Mutating an antibody against a DUF211 domain-containing protein

The surface this antibody covers is a helix and the neighboring strands of a DUF211 domain-containing protein from the TACK group. It offers acidic side chains, a lysine, a hydrophobic patch and exposed backbone.

Target sequence: MSETRESVLITRLVLDVLKPHQPDIVEFSKRLAGVKGVRRVDSSVLEMDAETETVKLIIDGNDLDVEVIGETIKALGGAIHSVDATVVEKIERKR

Starting antibody Fv: VH: EVQLVESGGGLVQPGGSLRLSCAASGFTIGSKGMSWVRQAPGKGPEWVANILRAGGITHYVDSVKGRFTISRDNAKNSLYLQMNSLRAEDTAVYYCARISWFNSAFDYWGQGTLVTVSS VL: DIQMTQSPSSLSASVGDRVTVTCRASEFISYNLNWYQQKPGKAPKVLIYAASRLQSGVPSRFSGSGSGTDFTLTISSLQPEDFATYYCQQTQGDTYTFGQGTKLEIK

Folding the sequences together gives this model.
Amino acid sequence: MSETRESVLITRLVLDVLKPHQPDIVEFSKRLAGVKGVRRVDSSVLEMDAETETVKLIIDGNDLDVEVIGETIKALGGAIHSVDATVVEKIERKR
Amino acid sequence: EVQLVESGGGLVQPGGSLRLSCAASGFTIGSKGMSWVRQAPGKGPEWVANILRAGGITHYVDSVKGRFTISRDNAKNSLYLQMNSLRAEDTAVYYCARISWFNSAFDYWGQGTLVTVSS
Amino acid sequence: DIQMTQSPSSLSASVGDRVTVTCRASEFISYNLNWYQQKPGKAPKVLIYAASRLQSGVPSRFSGSGSGTDFTLTISSLQPEDFATYYCQQTQGDTYTFGQGTKLEIK
Repeated sequence: MSETRESVLITRLVLDVLKPHQPDIVEFSKRLAGVKGVRRVDSSVLEMDAETETVKLIIDGNDLDVEVIGETIKALGGAIHSVDATVVEKIERKR
Repeated sequence: EVQLVESGGGLVQPGGSLRLSCAASGFTIGSKGMSWVRQAPGKGPEWVANILRAGGITHYVDSVKGRFTISRDNAKNSLYLQMNSLRAEDTAVYYCARISWFNSAFDYWGQGTLVTVSS
Repeated sequence: DIQMTQSPSSLSASVGDRVTVTCRASEFISYNLNWYQQKPGKAPKVLIYAASRLQSGVPSRFSGSGSGTDFTLTISSLQPEDFATYYCQQTQGDTYTFGQGTKLEIK
């Protein structure tokens, strides 16, 4: 008797991120979009200071890996201030 | 509950080797960034090495590069530190720690294992 | 390696005092700085992340400020449980170095 396994996947992550002015938001977002499982990165500057920018990131995808996303943001000089929202979906995996 | 338990410490002569182990429970060790941190008697913590979630990328403090190797075995849910060419200044309590994905803080630590390097 | 220098190395204070501890990085680290509290026989516990963000469960009397290379931890009204050693930690780039610590003692 085989059992169907259910998986719970993150499909959207909304982050408040503080970044230095470089890399710019375009390069920053392109690097994030390159992470496995990321389909779409929607980024917006919320506040601009002399040395930094506050950015809202909406990341959509399939089975988002928050560990890799966090490591990528850090490698780009960013610091996550908060996780503002997430979407998690249950799927059934046949095997 | 997340737990980390270090083992493998002991007394070793300069130039010797030790392999430290850290058994994880309450999470899958391959799903997280992990770190080794040491604290010499009467001193503050000193970061030693990281192994990242992404591609298993590793980084080391300059004083241990070429001598220490961080690794993990997902089947055993364990983190390791191979320490070669040990020196007196490597004497410390060694902790394994888990790296928080969003703030890079070390959010869980083990109890530590003592490594003493003396002749 | 990025070096982190804390000041002072120790200080004495009374319950109710406002205290400040500083941390200086040897190179630019943006906001990639955490503050920890360590009590004897215990592992360090994170208080502040991203230079100024309060960790969940940490009392609001703790605050952090600064960016770039100069950072400050402030305790606005010292409580008996706050006597401990405080460490800053940079998380910029590839390394995660700690400061040498500031020991806060009861006067």

All structures and binding effects described here are inferred by computation, and none is measured. Antibody residues are marked HC (heavy chain) or LC (light chain), and numbering runs sequentially along each chain.

Step 1 changes LC Ala50 to Phe in the starting design, our first running best. This CDR-L2 alanine grazes target Ala79, Ile80 and His81. Is the variant worse at binding?

Prediction: Yes, far worse. The antibody can no longer be placed reliably on the target, perhaps because a phenyl ring cannot fit so close to the strand. Alanine stays.

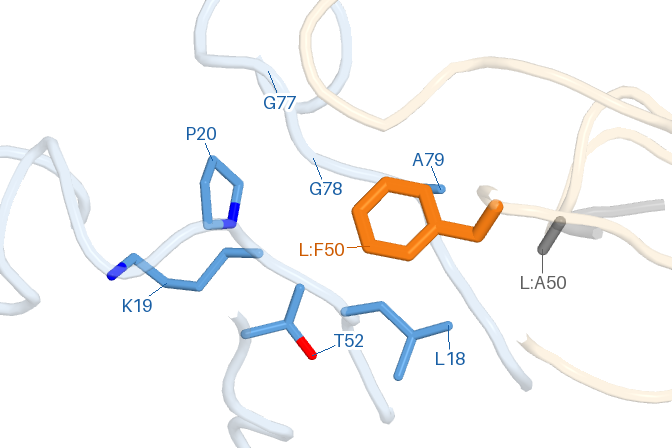
LC Ala50 to Phe near target Leu18, Gly78 and Ala79, with the old side chain gray, the new one orange and target residues blue. Dashes in these pictures mark polar contacts in a single prediction; the text goes by what most predictions agree on, which may be fewer bonds.

Step 2 changes LC Gln55 to Glu. This CDR-L2 glutamine has no stable contact with the target. How well does the antibody bind afterward?

Prediction: Probably about as well as before. Glutamate finds no lasting partner either, which may be why the added charge matters little here. The mutation is not adopted.

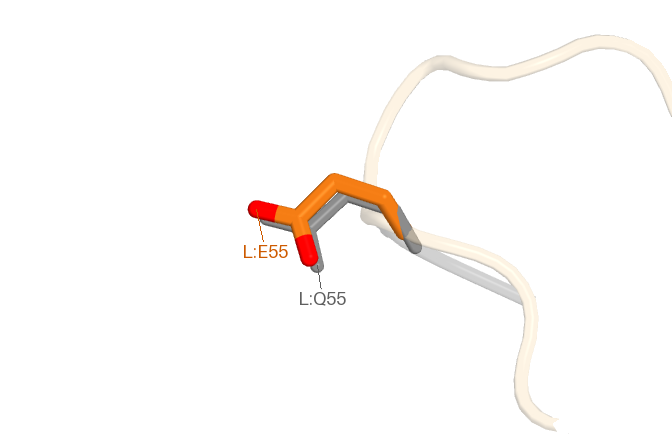
LC Gln55 to Glu, with no target residue near enough to draw.

Step 3 changes LC Tyr49 to Phe. This framework tyrosine hydrogen-bonds to the backbone of target His81. What outcome would you anticipate?

Prediction: Essentially no change. Without the hydroxyl, the bond disappears and the ring only brushes target Ile80 and His81. The bond seems to be worth little, possibly because water can replace it. Tyrosine stays.

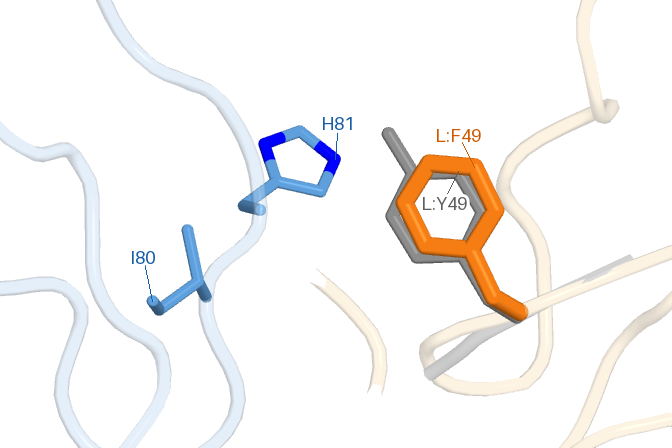
LC Tyr49 to Phe beside target Ile80 and His81.

Step 4 changes LC Gln92 to Tyr. The glutamine, in CDR-L3, makes glancing contact with target Lys74. Would this be a gain or a loss for binding?

Prediction: A large gain. Tyrosine rests against target Gly77, and LC Asn32 gains a hydrogen bond to the backbone of target Gly78, while LC Tyr49 loses its bond to target His81. Glycine leaves its backbone accessible, which likely suits a flat ring. This variant becomes the running best.

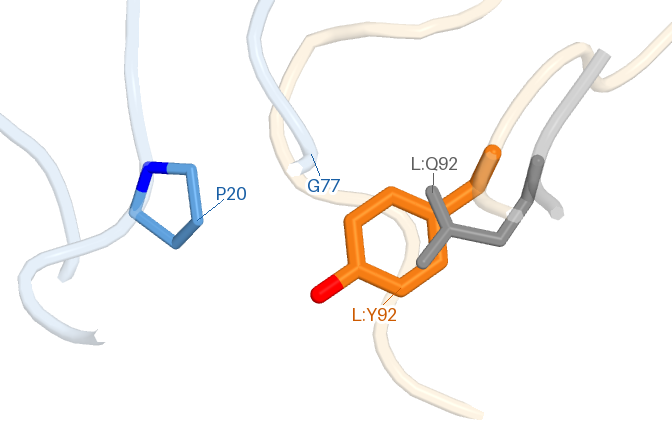
LC Gln92 to Tyr beside target Pro20 and Gly77.

Step 5 changes HC Ser104 to Leu. This CDR-H3 serine lies against target Lys74. Does the variant bind worse than the running best?

Prediction: Yes, much worse. Leucine still meets the lysine, but the backbone of LC Thr91 loses its hydrogen bond to it, and HC Phe102 leaves target Ser82. The extra bulk probably disturbs how the lysine sits between the chains. Serine stays.

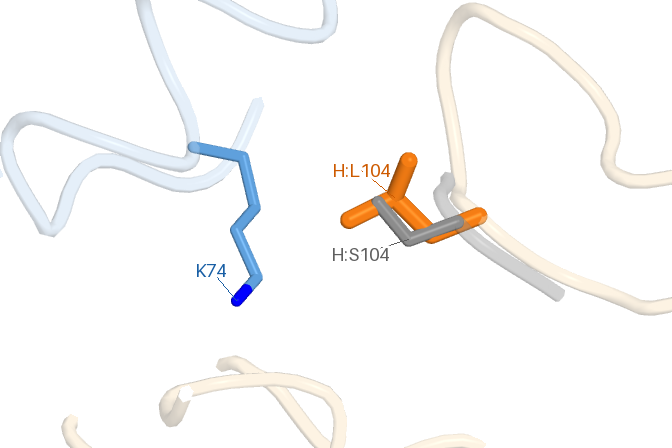
HC Ser104 to Leu beside target Lys74.

Step 6 changes LC Ser30 to Trp. The serine, in CDR-L1, skims target Lys19, Pro20, Thr52 and Gly77. How well does this variant bind?

Prediction: Probably far less well. Tryptophan presses against target Pro20, Glu51 and Thr52 and hydrogen-bonds to the Glu51 backbone. However, LC Phe28 loses target Pro20, and the LC Asn32 bond shifts from target Gly78 to Gly77. The large ring appears to make its contacts at its neighbors' expense, and it is rejected.

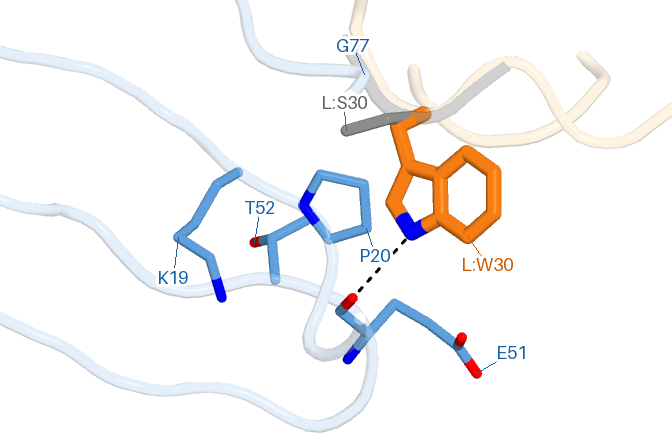
LC Ser30 to Trp among target Lys19, Pro20, Glu51, Thr52 and Gly77.

Step 7 changes HC Ser31 to Pro. This CDR-H1 serine only just reaches target Glu67. What would you expect for binding?

Prediction: A steep decline. Proline touches Glu67 just as lightly, but neighboring HC Lys32 stops lying against that target residue. Proline restricts the backbone and lacks an amide hydrogen, so it may distort the loop. Serine stays.

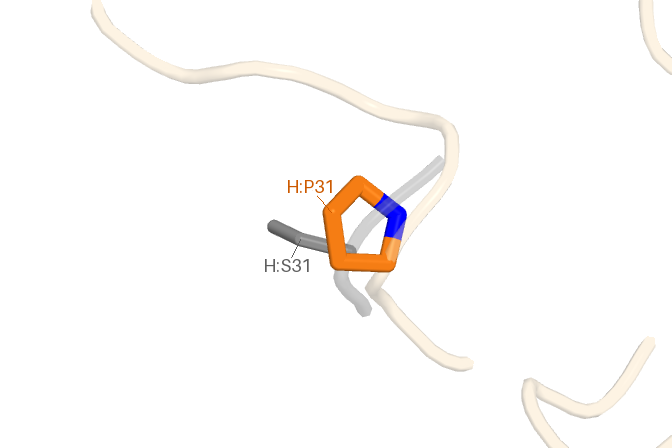
HC Ser31 to Pro, with no target residue close enough to show.

Step 8 changes HC Gly33 to Asp. The glycine, also in CDR-H1, has slight contact with target Glu67 and Glu71. Is this a gain or a loss?

Prediction: A large loss. No dependable bound arrangement emerges. A likely cause is that aspartate adds both volume and negative charge beside two acidic residues. Glycine stays.

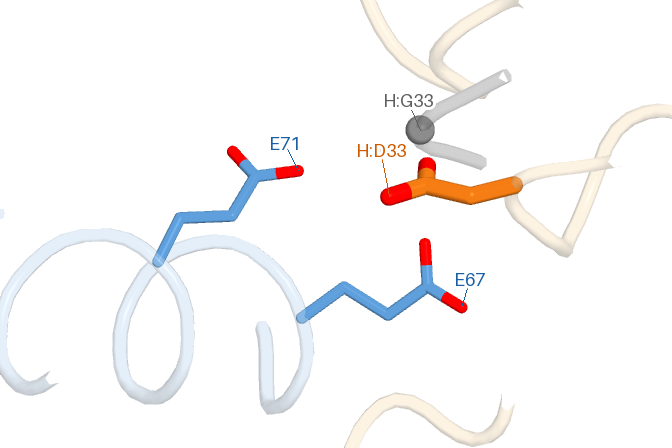
HC Gly33 to Asp beside target Glu67 and Glu71.

Step 9 changes HC Arg53 to Met. This CDR-H2 arginine forms a salt bridge with target Asp65, leans on Glu67 and hydrogen-bonds through its own backbone to Glu71. Is the variant a worse binder than the running best?

Prediction: Yes, by a wide margin. Methionine preserves the packing and the backbone bond, but the salt bridge is gone and HC Lys32 loses its close fit against target Glu67. Length without positive charge seems insufficient on this acidic patch. Arginine stays.

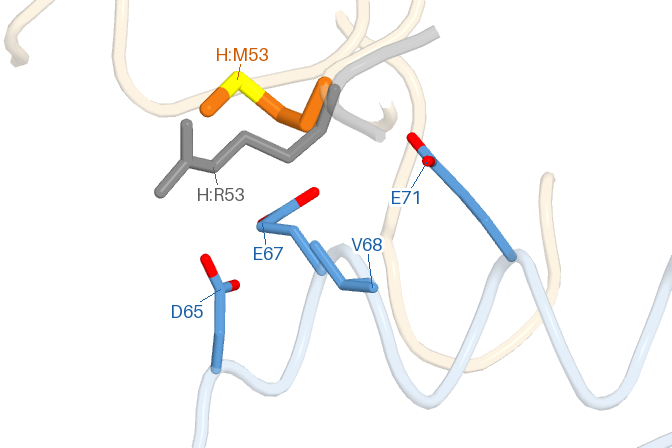
HC Arg53 to Met near target Asp65, Glu67, Val68 and Glu71.

Step 10 changes HC Ser31 to His, at the serine that grazes target Glu67. How well does the antibody bind now?

Prediction: Probably about as well as before. Histidine keeps the same faint contact. The position appears to have room, which suggests that proline's problem lies in the backbone. The running best is unchanged.

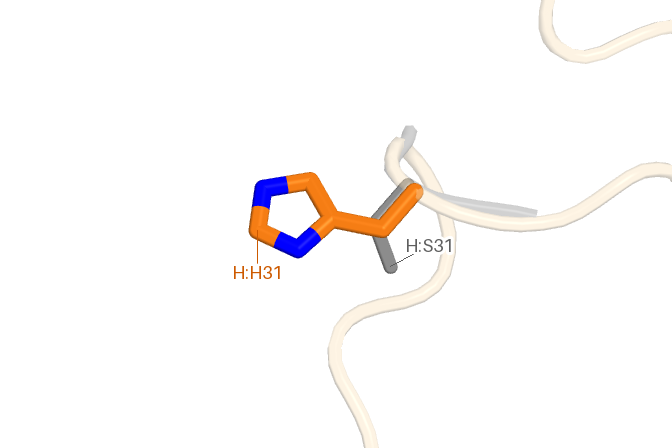
HC Ser31 to His, with no target residue within drawing range.

Step 11 changes LC Tyr31 to Ile. This CDR-L1 tyrosine rests on target Leu18 and Thr52. What outcome would you anticipate?

Prediction: A decline. Isoleucine keeps target Leu18 but trades Thr52 for Ala79 and His81. Meanwhile, HC Phe102 loses target Ser82 and LC Phe28 loses target Pro20. The shorter, branched side chain may seat the antibody differently. Tyrosine stays.

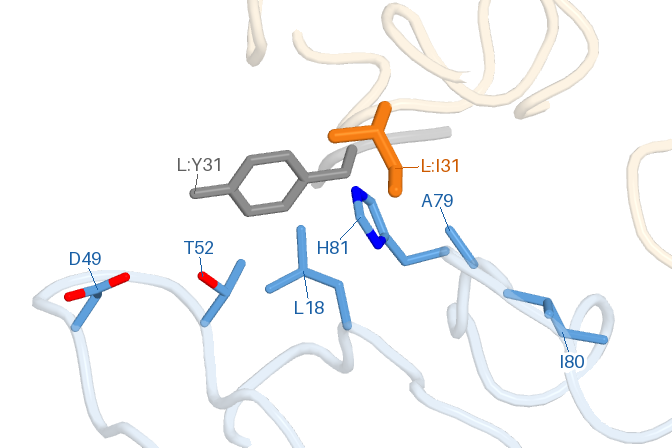
LC Tyr31 to Ile near target Leu18, Thr52, Ala79 and His81.

Step 12 changes LC Gln55 to Glu again, now with LC Tyr92 present. The glutamine still has no stable target contact. Would this be a gain or a loss?

Prediction: A gain. Glutamate makes no lasting contact itself, but the backbones of LC Gly93 and LC Thr95 gain hydrogen bonds to target Lys74, the former to its backbone. The contacts do not explain how this comes about, though the contrast with step 2 suggests an indirect effect that depends on the surrounding sequence. This variant becomes the running best.

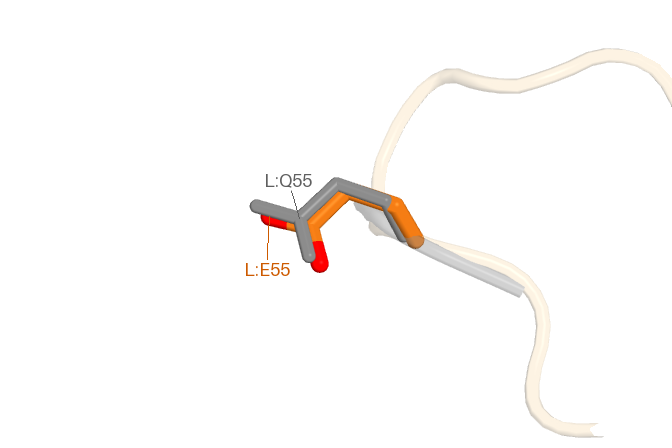
LC Gln55 to Glu, with no target residue near enough to appear.

Step 13 changes LC Phe28 to Glu. This CDR-L1 ring lies against target Pro20 and Glu51. Does the variant bind worse than the running best?

Prediction: Yes, it is worse. The ring's packing gives way to a negative charge near target Glu51, and LC Asn32 loses its bond to target Gly78. Lost packing and repulsion probably both contribute. Phenylalanine stays.

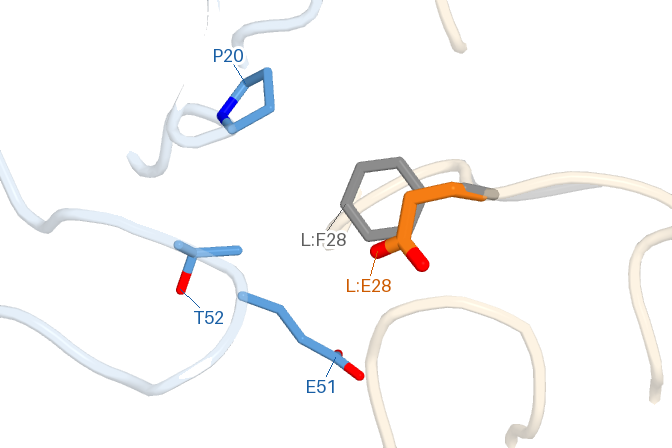
LC Phe28 to Glu beside target Pro20, Glu51 and Thr52.

Step 14 changes LC Phe28 to Pro, replacing the same ring on target Pro20 and Glu51. How well does this variant bind?

Prediction: Probably less well. Proline has no consistent target contact, and the LC Asn32 bond to target Gly78 is again lost. Removing the ring seems costly even without repulsion. The running best stands.

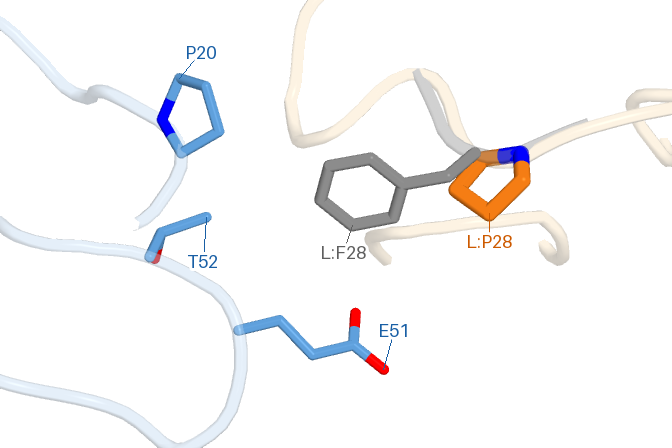
LC Phe28 to Pro beside target Pro20, Glu51 and Thr52.

Step 15 changes LC Phe28 to Tyr, adding a hydroxyl to the ring that meets target Pro20 and Glu51. What would you expect?

Prediction: A large decline. Tyrosine holds target Pro20 but loses Glu51. HC Phe102 and LC Tyr49 pick up contacts with target His81, while LC Asn32 leaves target Ala79 and the bonds to target Lys74 gained in step 12 vanish. Accommodating the hydroxyl may shift the interface, at greater cost than removing the ring. Phenylalanine stays.

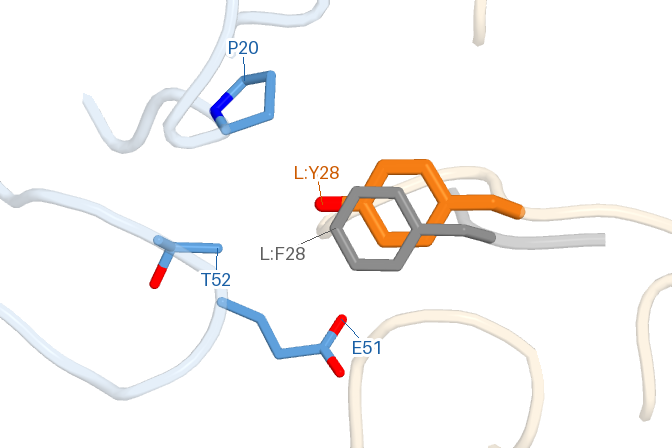
LC Phe28 to Tyr beside target Pro20, Glu51 and Thr52.

Step 16 changes HC Lys32 to Tyr. This CDR-H1 lysine lies along target Glu67 and forms a salt bridge with it. Is this a gain or a loss?

Prediction: A large loss. The modelled complex is too uncertain to reveal new contacts. Tyrosine cannot supply the positive charge, and its ring may also crowd the site. Lysine stays.

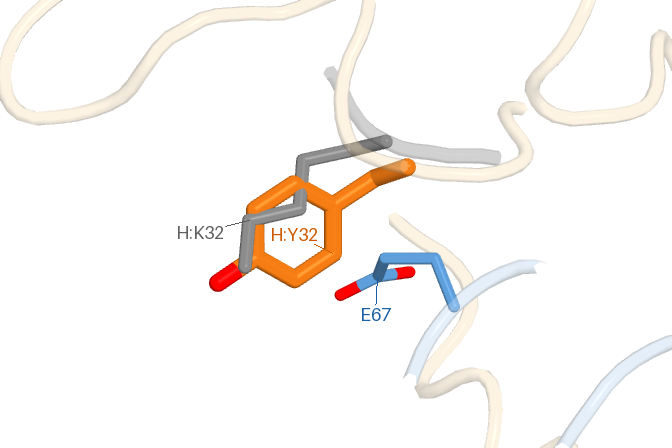
HC Lys32 to Tyr beside target Glu67, with the variant laid onto the earlier design's pose.

The best design overall carries LC Gln92 to Tyr and LC Gln55 to Glu. It is predicted to bind far better than the start, with a confidently modelled interface.

Final sequence: VH: EVQLVESGGGLVQPGGSLRLSCAASGFTIGSKGMSWVRQAPGKGPEWVANILRAGGITHYVDSVKGRFTISRDNAKNSLYLQMNSLRAEDTAVYYCARISWFNSAFDYWGQGTLVTVSS VL: DIQMTQSPSSLSASVGDRVTVTCRASEFISYNLNWYQQKPGKAPKVLIYAASRLESGVPSRFSGSGSGTDFTLTISSLQPEDFATYYCQQTYGDTYTFGQGTKLEIK

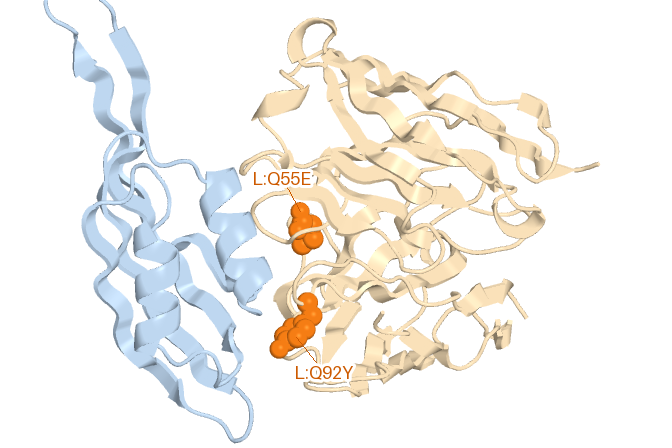
The whole final complex, with the target pale blue, the antibody pale orange and the side chains that differ from the start as orange spheres.

Against this target, the predictions favor positive charges at HC Lys32 and HC Arg53, facing target Glu67 and Asp65. They also favor a small residue at HC Ser104, where target Lys74 meets LC Tyr96 and the CDR-L3 backbone. Aromatic rings supply much of the remaining contact: LC Tyr92 on target Gly77, LC Tyr31 on target Leu18 and Thr52, and LC Phe28, without a hydroxyl, on target Pro20 and Glu51. HC Trp101 and HC Phe102 cover the hydrophobic patch around target Ile80 and Val83, although no step tests them. LC Glu55 is favored once LC Tyr92 is present.

The predictions argue against bulk at LC Ala50, LC Ser30 and HC Ser104, against acidic side chains facing the target's glutamates, and against proline at HC Ser31 or LC Phe28. They also suggest judging each new contact together with the contacts it displaces.